Client: The target is polyhydroxyalkanoic acid synthase from Pseudomonadota: MSKPLVVSIPHSLGREEAIRRLKNGLSGARTQYSQYLTVNEETWDENQLAFRVTALKQAVSGTIDVAEDHVRLEVVLPWLLAKLADGAQTLIRDKGRLMLEKK

The starting minibinder is: DSEEEIISAFARYFGGNPRLAREFASELRRRRKELLEKDGVSEKEAKEAEEQVTLIFGILLNLLDN

Here is the predicted structure of the unmutated complex.
């Protein structure tokens, strides 16, 4: 029904370092947001993370594909959230790029 | 639907940068107005959706910042 939110974020870290950062971030988020976030599924298949979480009573699922020079986020959101997220997509891409660029 | 609450939540996830948080909140508020006028969504539903989107994107950006 709804279109998934797709964001491609370039980086120059290389695949291995980008995966390491994602694993660290997910571990931290799981702990830091445990009152609002339940991780229902976290499955790594080499360079792809498939996830299913519940955030503030909202089911969110998707994948993160890690390549040598970019990270592709595909997030399935309920229709209402997806409509709101369209307006912020460019900011997420630009901020994500800066976070990955020199870290 | 307090602007200050939204900006405060976004600033935490954008490294304490209130300009980016304000820009993000402005886009979401514009979209919320569309939902209220066009799609018949109640103000409570739109506010809840805005908060959920804020949290989800904050988490996503936090993943990248580590």
């Amino acid at each position: 029904m709804s279109k998934p939110l797709v964001v491609s974020i370039p980086h120059s870290l290389g695949r291995e370092e980008a995966i390491r950062r994602l694993k660290n971030g997910l571990s931290g988020a799981r702990t830091q947001y445990s009152q609002y976030l339940t991780v229902n599924e976290e499955t790594w298949d080499e360079n792809q993370l498939a996830f299913r979480v519940t955030a503030l009573k909202q089911a969110v699922s998707g994948t993160i594909d890690v390549a040598e020079d970019h990270v592709r986020l595909e997030v399935v959101l309920p229709w209402l959230l997806a409509k709101l997220a369209d307006g912020a997509q460019t900011l997420i891409r630009d901020k994500g790029r800066l976070m990955l660029e020199k870290k | 639907d307090s602007e200050e609450e939204i900006i405060s939540a976004f600033a935490r996830y954008f490294g304490g940068n209130p300009r980016l948080a304000r820009e993000f909140a402005s886009e979401l508020r514009r979209r919320r107005k569309e939902l209220l006028e066009k799609d018949g969504v109640s103000e409570k539903e739109a506010k809840e959706a805005e908060e959920q989107v804020t949290l989800i994107f904050g988490i996503l950006l936090n993943l990248l910042d580590n």

Consultant: All structures and binding effects here are computed, and none has been measured.

Client: The first round changes the binder by D1S/A9M/G58S/L64F. What do those positions touch, and what happens?

Consultant: The starting design cannot be placed reliably on the target, so their old contacts are unknown. Together the swaps are computed to be favorable and become the baseline. F64 meets target L22 and L100, M9 lies against target Y33 and Y36, S58 grazes Y33, and S1 has no lasting partner. The larger hydrophobic side chains may anchor the binder, though no swap is tested alone.

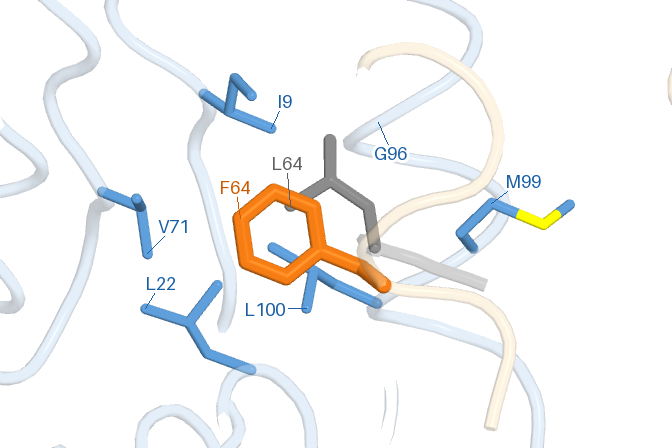
L64F near target L22, M99 and L100, with the old side chain gray, the new one orange and target residues blue. In every panel, a dashed line is a polar contact in that particular model; the description keeps to bonds found in a majority of the models.

Client: What about I6V/R32L/A49V/N66E?

Consultant: Binder I6 rests on target L56 and A49 on L80, while R32 brushes L84 and N66 brushes R20, R21 and N24. Predicted affinity decreases sharply. The variant has no dependable placement, so the cause is unclear.

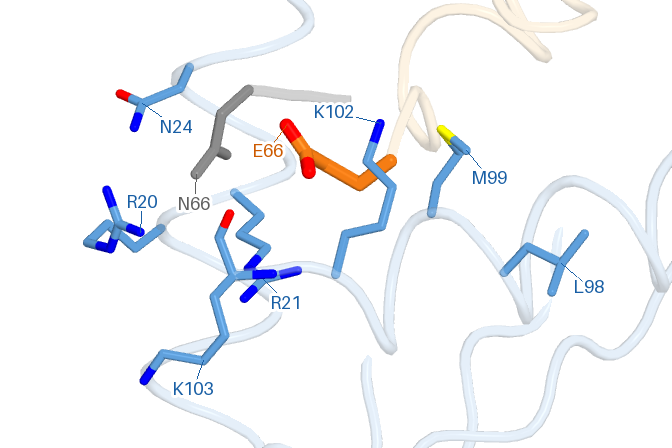
N66E, laid onto the earlier pose, near target R20, R21 and N24.

Client: And Q52M alone?

Consultant: Q52, in the binder's third helix, hydrogen-bonds to the backbone of target L56 and touches L56 and Q58. The swap is a predicted loss, and the binding position becomes uncertain. Methionine lacks glutamine's amide, so losing that bond is the likely reason.

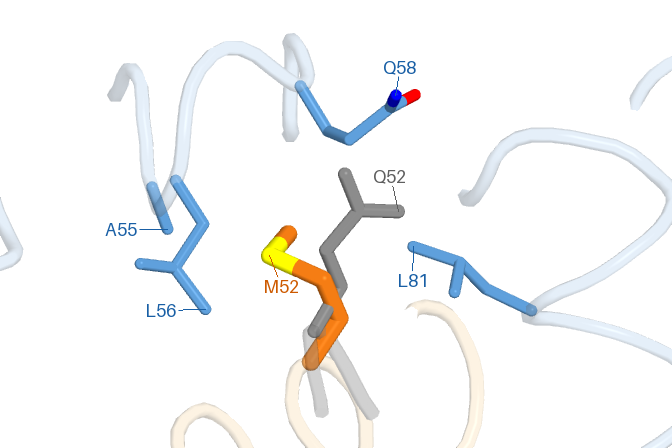
Q52M near target L56 and Q58.

Client: How does Y13I/R31Y/S58A fare?

Consultant: Y13 hydrogen-bonds to target Q32, touches Y33 and bonds through its backbone to K95. R31 bonds to the backbone of target K83 and D86, and S58 grazes Y33. The set is predicted to destabilize the complex, leaving no clear pose. Several polar groups change at once, so none can be blamed.

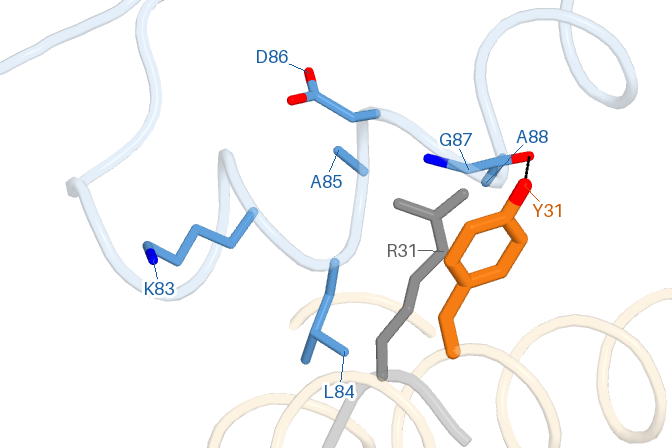
R31Y near target K83, L84 and D86.

Client: Next is E27D/E48R/N62S.

Consultant: Neither glutamate has a steady partner, and N62 only skims target Y33 and K95. Predicted affinity increases, making this the baseline. S62 settles against Y33, R48 brushes target L56 and K57, and D27 stays free. Binder S58 gains a backbone hydrogen bond to Y33, and binder L61 reaches target M99. The smaller serine may let the third helix sit closer.

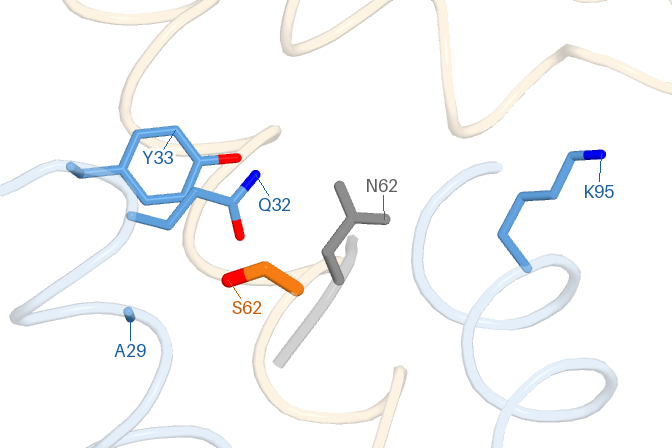
N62S near target Y33 and K95.

Client: What does L20I do?

Consultant: L20, in the binder's second helix, lightly touches target K95. Predicted affinity is essentially unchanged, and the baseline stays. I20 grazes target L91 instead, and binder D65 loses its salt bridge with K102. This light contact seems to accept either isomer.

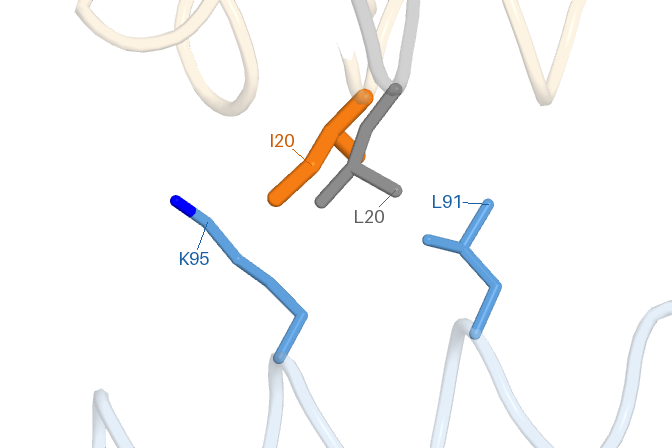
L20I near target L91 and K95.

Client: And A49E?

Consultant: A49, in the third helix, sits against target L80. The swap is computed to be unfavorable, with no trustworthy pose. A longer, charged side chain probably fits poorly against that leucine.

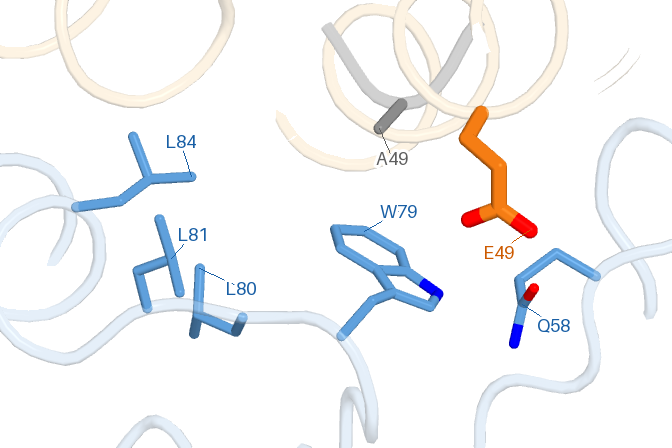
A49E near target W79, L80 and L81.

Client: What happens with E50A/L63I/F64S?

Consultant: E50 skims target L84, L63 touches L26, and F64 nestles among I9, L22, V71, L73, M99 and L100. This is a large predicted loss, and the binder has no settled position. Serine would leave that hydrophobic pocket mostly empty, a plausible cause, though the other swaps may contribute.

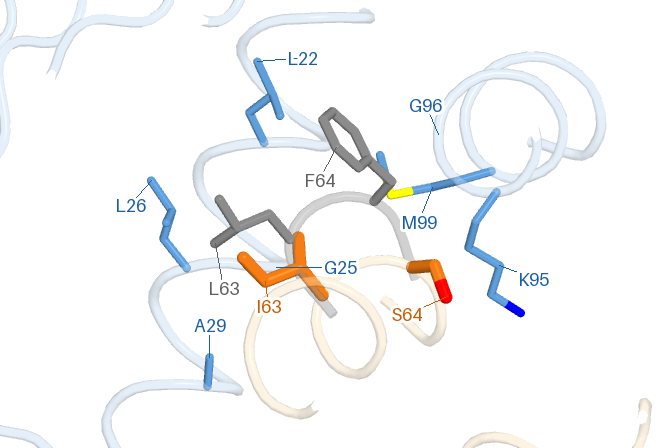
F64S/L63I near target L22, L26 and M99.

Client: How about Y13L/E51V?

Consultant: In the baseline, Y13 touches target M99 and bonds through its backbone to K95, while E51 grazes L56. The pair is predicted to stabilize the complex and is carried forward. L13 keeps both contacts, so the ring appears dispensable. V51 rests firmly on L56, which probably prefers a nonpolar neighbor to a carboxylate, but the two effects cannot be separated.

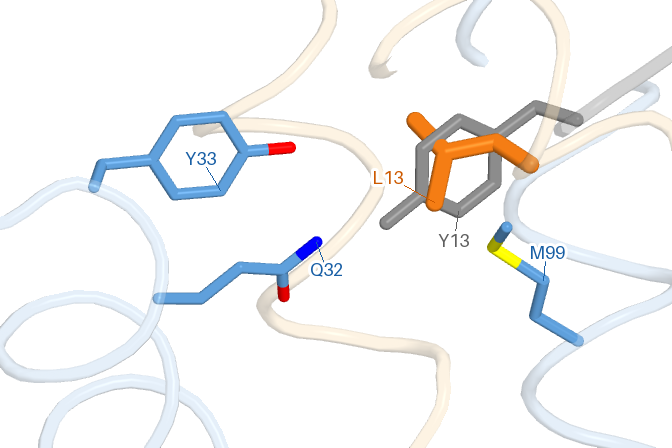
Y13L near target Q32, Y33 and M99.

Client: Then F14W/A46W/V51M/Q52F?

Consultant: F14 lies on target L91 and K95, A46 skims L84, V51 touches L56, and Q52 bonds to the L56 backbone. The set is computed to be strongly unfavorable, and its placement is unresolved. Every side chain grows, so crowding is plausible, and Q52 again loses its amide.

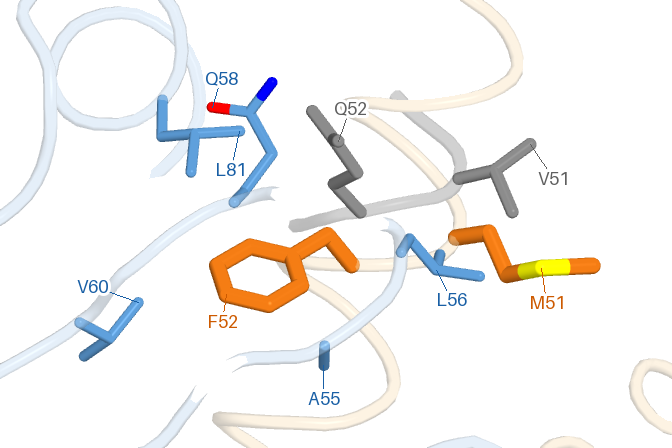
Q52F/V51M near target L56 and Q58.

Client: What of F24H/D39A/A49R/V51A?

Consultant: F24 touches target L91, A49 touches L80 and V51 touches L56. D39 lies against W79 and forms a salt bridge with K83. Predicted affinity decreases steeply, with no credible pose. Removing the salt bridge, weakening hydrophobic contacts and putting a charge beside L80 could each contribute.

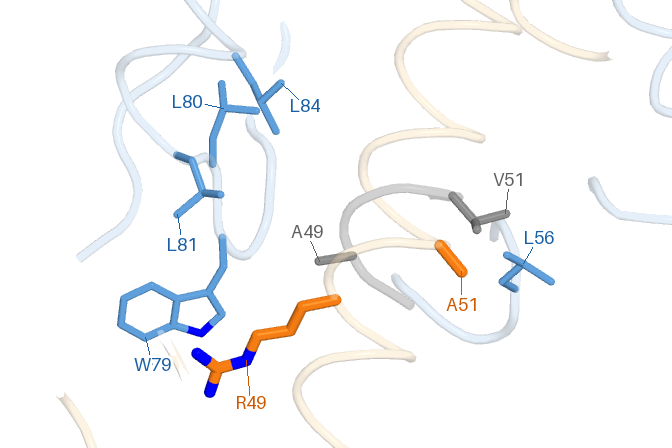
A49R/V51A near target L56 and L80.

Client: And F57V by itself?

Consultant: F57, in the third helix, presses on target L5, A85, A88 and I92. The swap brings a large predicted gain and becomes the baseline. V57 only brushes A88, L91 and I92, but binder F10 now reaches L91 and binder V53 reaches A85. Hydrogen bonds from binder R31 to target D86 and binder S58 to Y33 disappear. The ring may have been propping the surfaces apart.

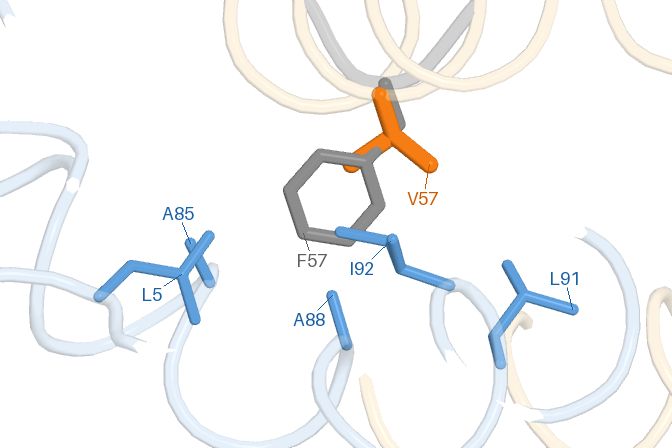
F57V near target A85, A88, L91 and I92.

Client: What comes of F10W/V57L/S58G?

Consultant: F10 rests on target L91, S58 on Y33, and V57 skims A88, L91 and I92. The set is predicted to destabilize the complex greatly. L57 meets I92, but W10 and G58 have no steady partners, and the binder's first helix loses contacts with target Y36 and M99. Added bulk may displace that helix, and glycine may loosen the third.

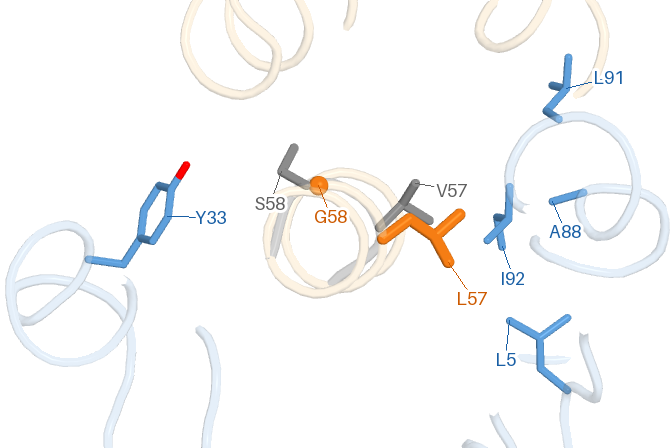
V57L/S58G near target Y33, L91 and I92.

Client: What about L55R?

Consultant: L55, in the third helix, sits among target Y33, Y36, A55 and L56. A large predicted loss follows, and the pose shifts. R55 hydrogen-bonds to the L56 backbone and touches Q58, but leaves both tyrosines, while binder S2 and E5 lose Y36. The new bond apparently cannot repay the lost hydrophobic packing.

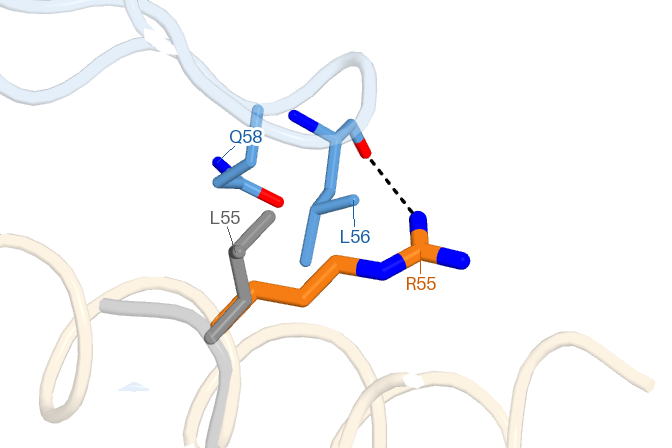
L55R near target L56 and Q58, with the old binder laid onto the new pose.

Client: How does L35W/I59W/L61E turn out?

Consultant: L35 touches target L80, K83 and L84; I59 touches Y33 and L37; L61 touches I92, K95 and M99. Predicted affinity decreases greatly. W35 keeps its partners and W59 adds target V39, F51 and V53, but E61 retains only K95, and binder S2 and E5 lose Y36. The charge may suit that largely nonpolar patch poorly, or the tryptophans may wedge the binder aside.

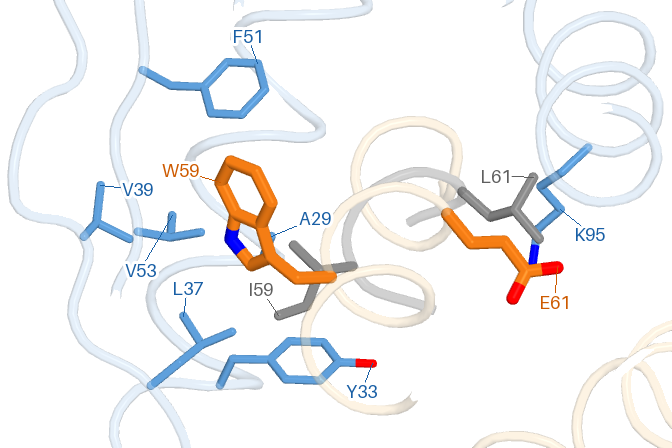
I59W/L61E near target Y33, L37, F51 and K95.

Client: And I6V/L13A/V53A/I59L?

Consultant: I6 touches target Y36 and L56, L13 touches M99, V53 touches L81, L84 and A85, and I59 touches Y33 and L37. This is computed to be highly unfavorable. L59 keeps its partners, but V6 loses both, A13 keeps only its backbone bond to K95, and A53 retains only L84. The shortened side chains probably leave gaps.

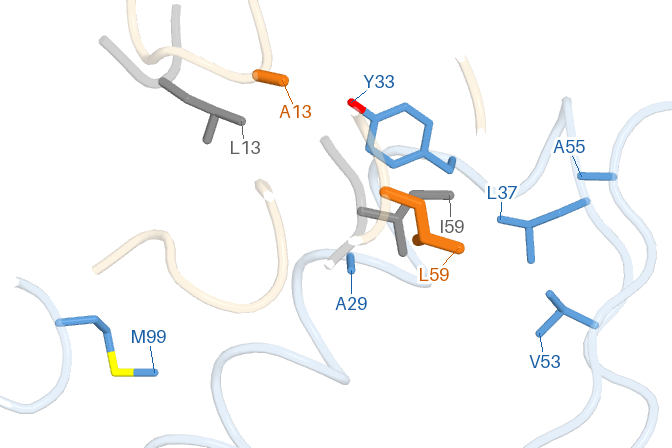
I59L/L13A near target Y33, L37 and M99.

Client: What does I59M do?

Consultant: I59 rests on target Y33 and L37. Predicted affinity holds about level, so the baseline stays. M59 keeps L37 and trades Y33 for target V53, while neighboring binder residues gain some contacts and lose others. The changes seem to cancel.

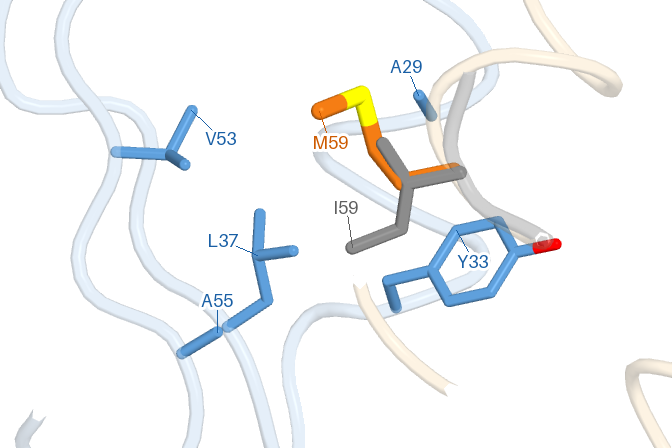
I59M near target Y33, L37 and V53.

Client: Which design is best overall?

Consultant: The one carrying D1S/A9M/Y13L/E27D/E48R/E51V/F57V/G58S/N62S/L64F, with a confidently modelled interface and a large predicted gain over the start. Its sequence is: SSEEEIISMFARLFGGNPRLAREFASDLRRRRKELLEKDGVSEKEAKRAEVQVTLIVSILLSLFDN

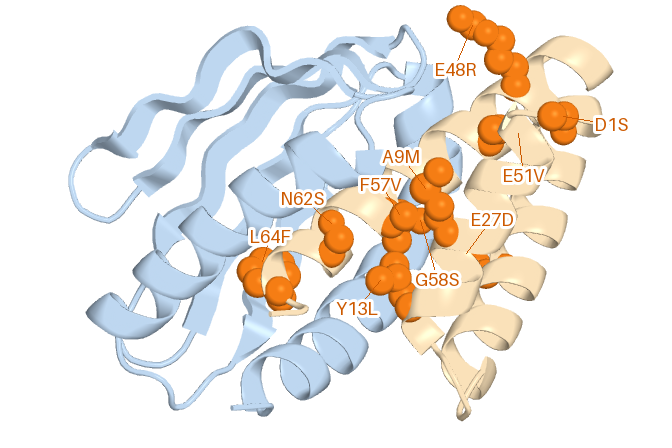
The final complex, target pale blue and binder pale orange, with side chains that differ from the start as orange spheres.

Client: So what does this target want from a binder?

Consultant: The predictions favor a broad hydrophobic face, led by the third helix. Binder F64 fills the pocket around target I9, V71 and L100, L55 covers Y33, Y36 and L56, and L61 covers I92 and M99. Position 57 does better with valine than phenylalanine, and 59 accepts isoleucine or methionine. Nonpolar side chains at 6, 9, 13, 51 and 53, with small ones at 49 and 62, also appear suitable, though most were changed only in groups.

Among polar contacts, the predictions favor Q52 bonding to the target L56 backbone. The modelled salt bridges from binder R31, D39 and D65 to target D86, K83 and K102 are not tested individually. The predictions argue against charge at 49 or 55 and, less certainly, against charge at 61, shrinking hydrophobic anchors, or adding bulk simply to make more contacts.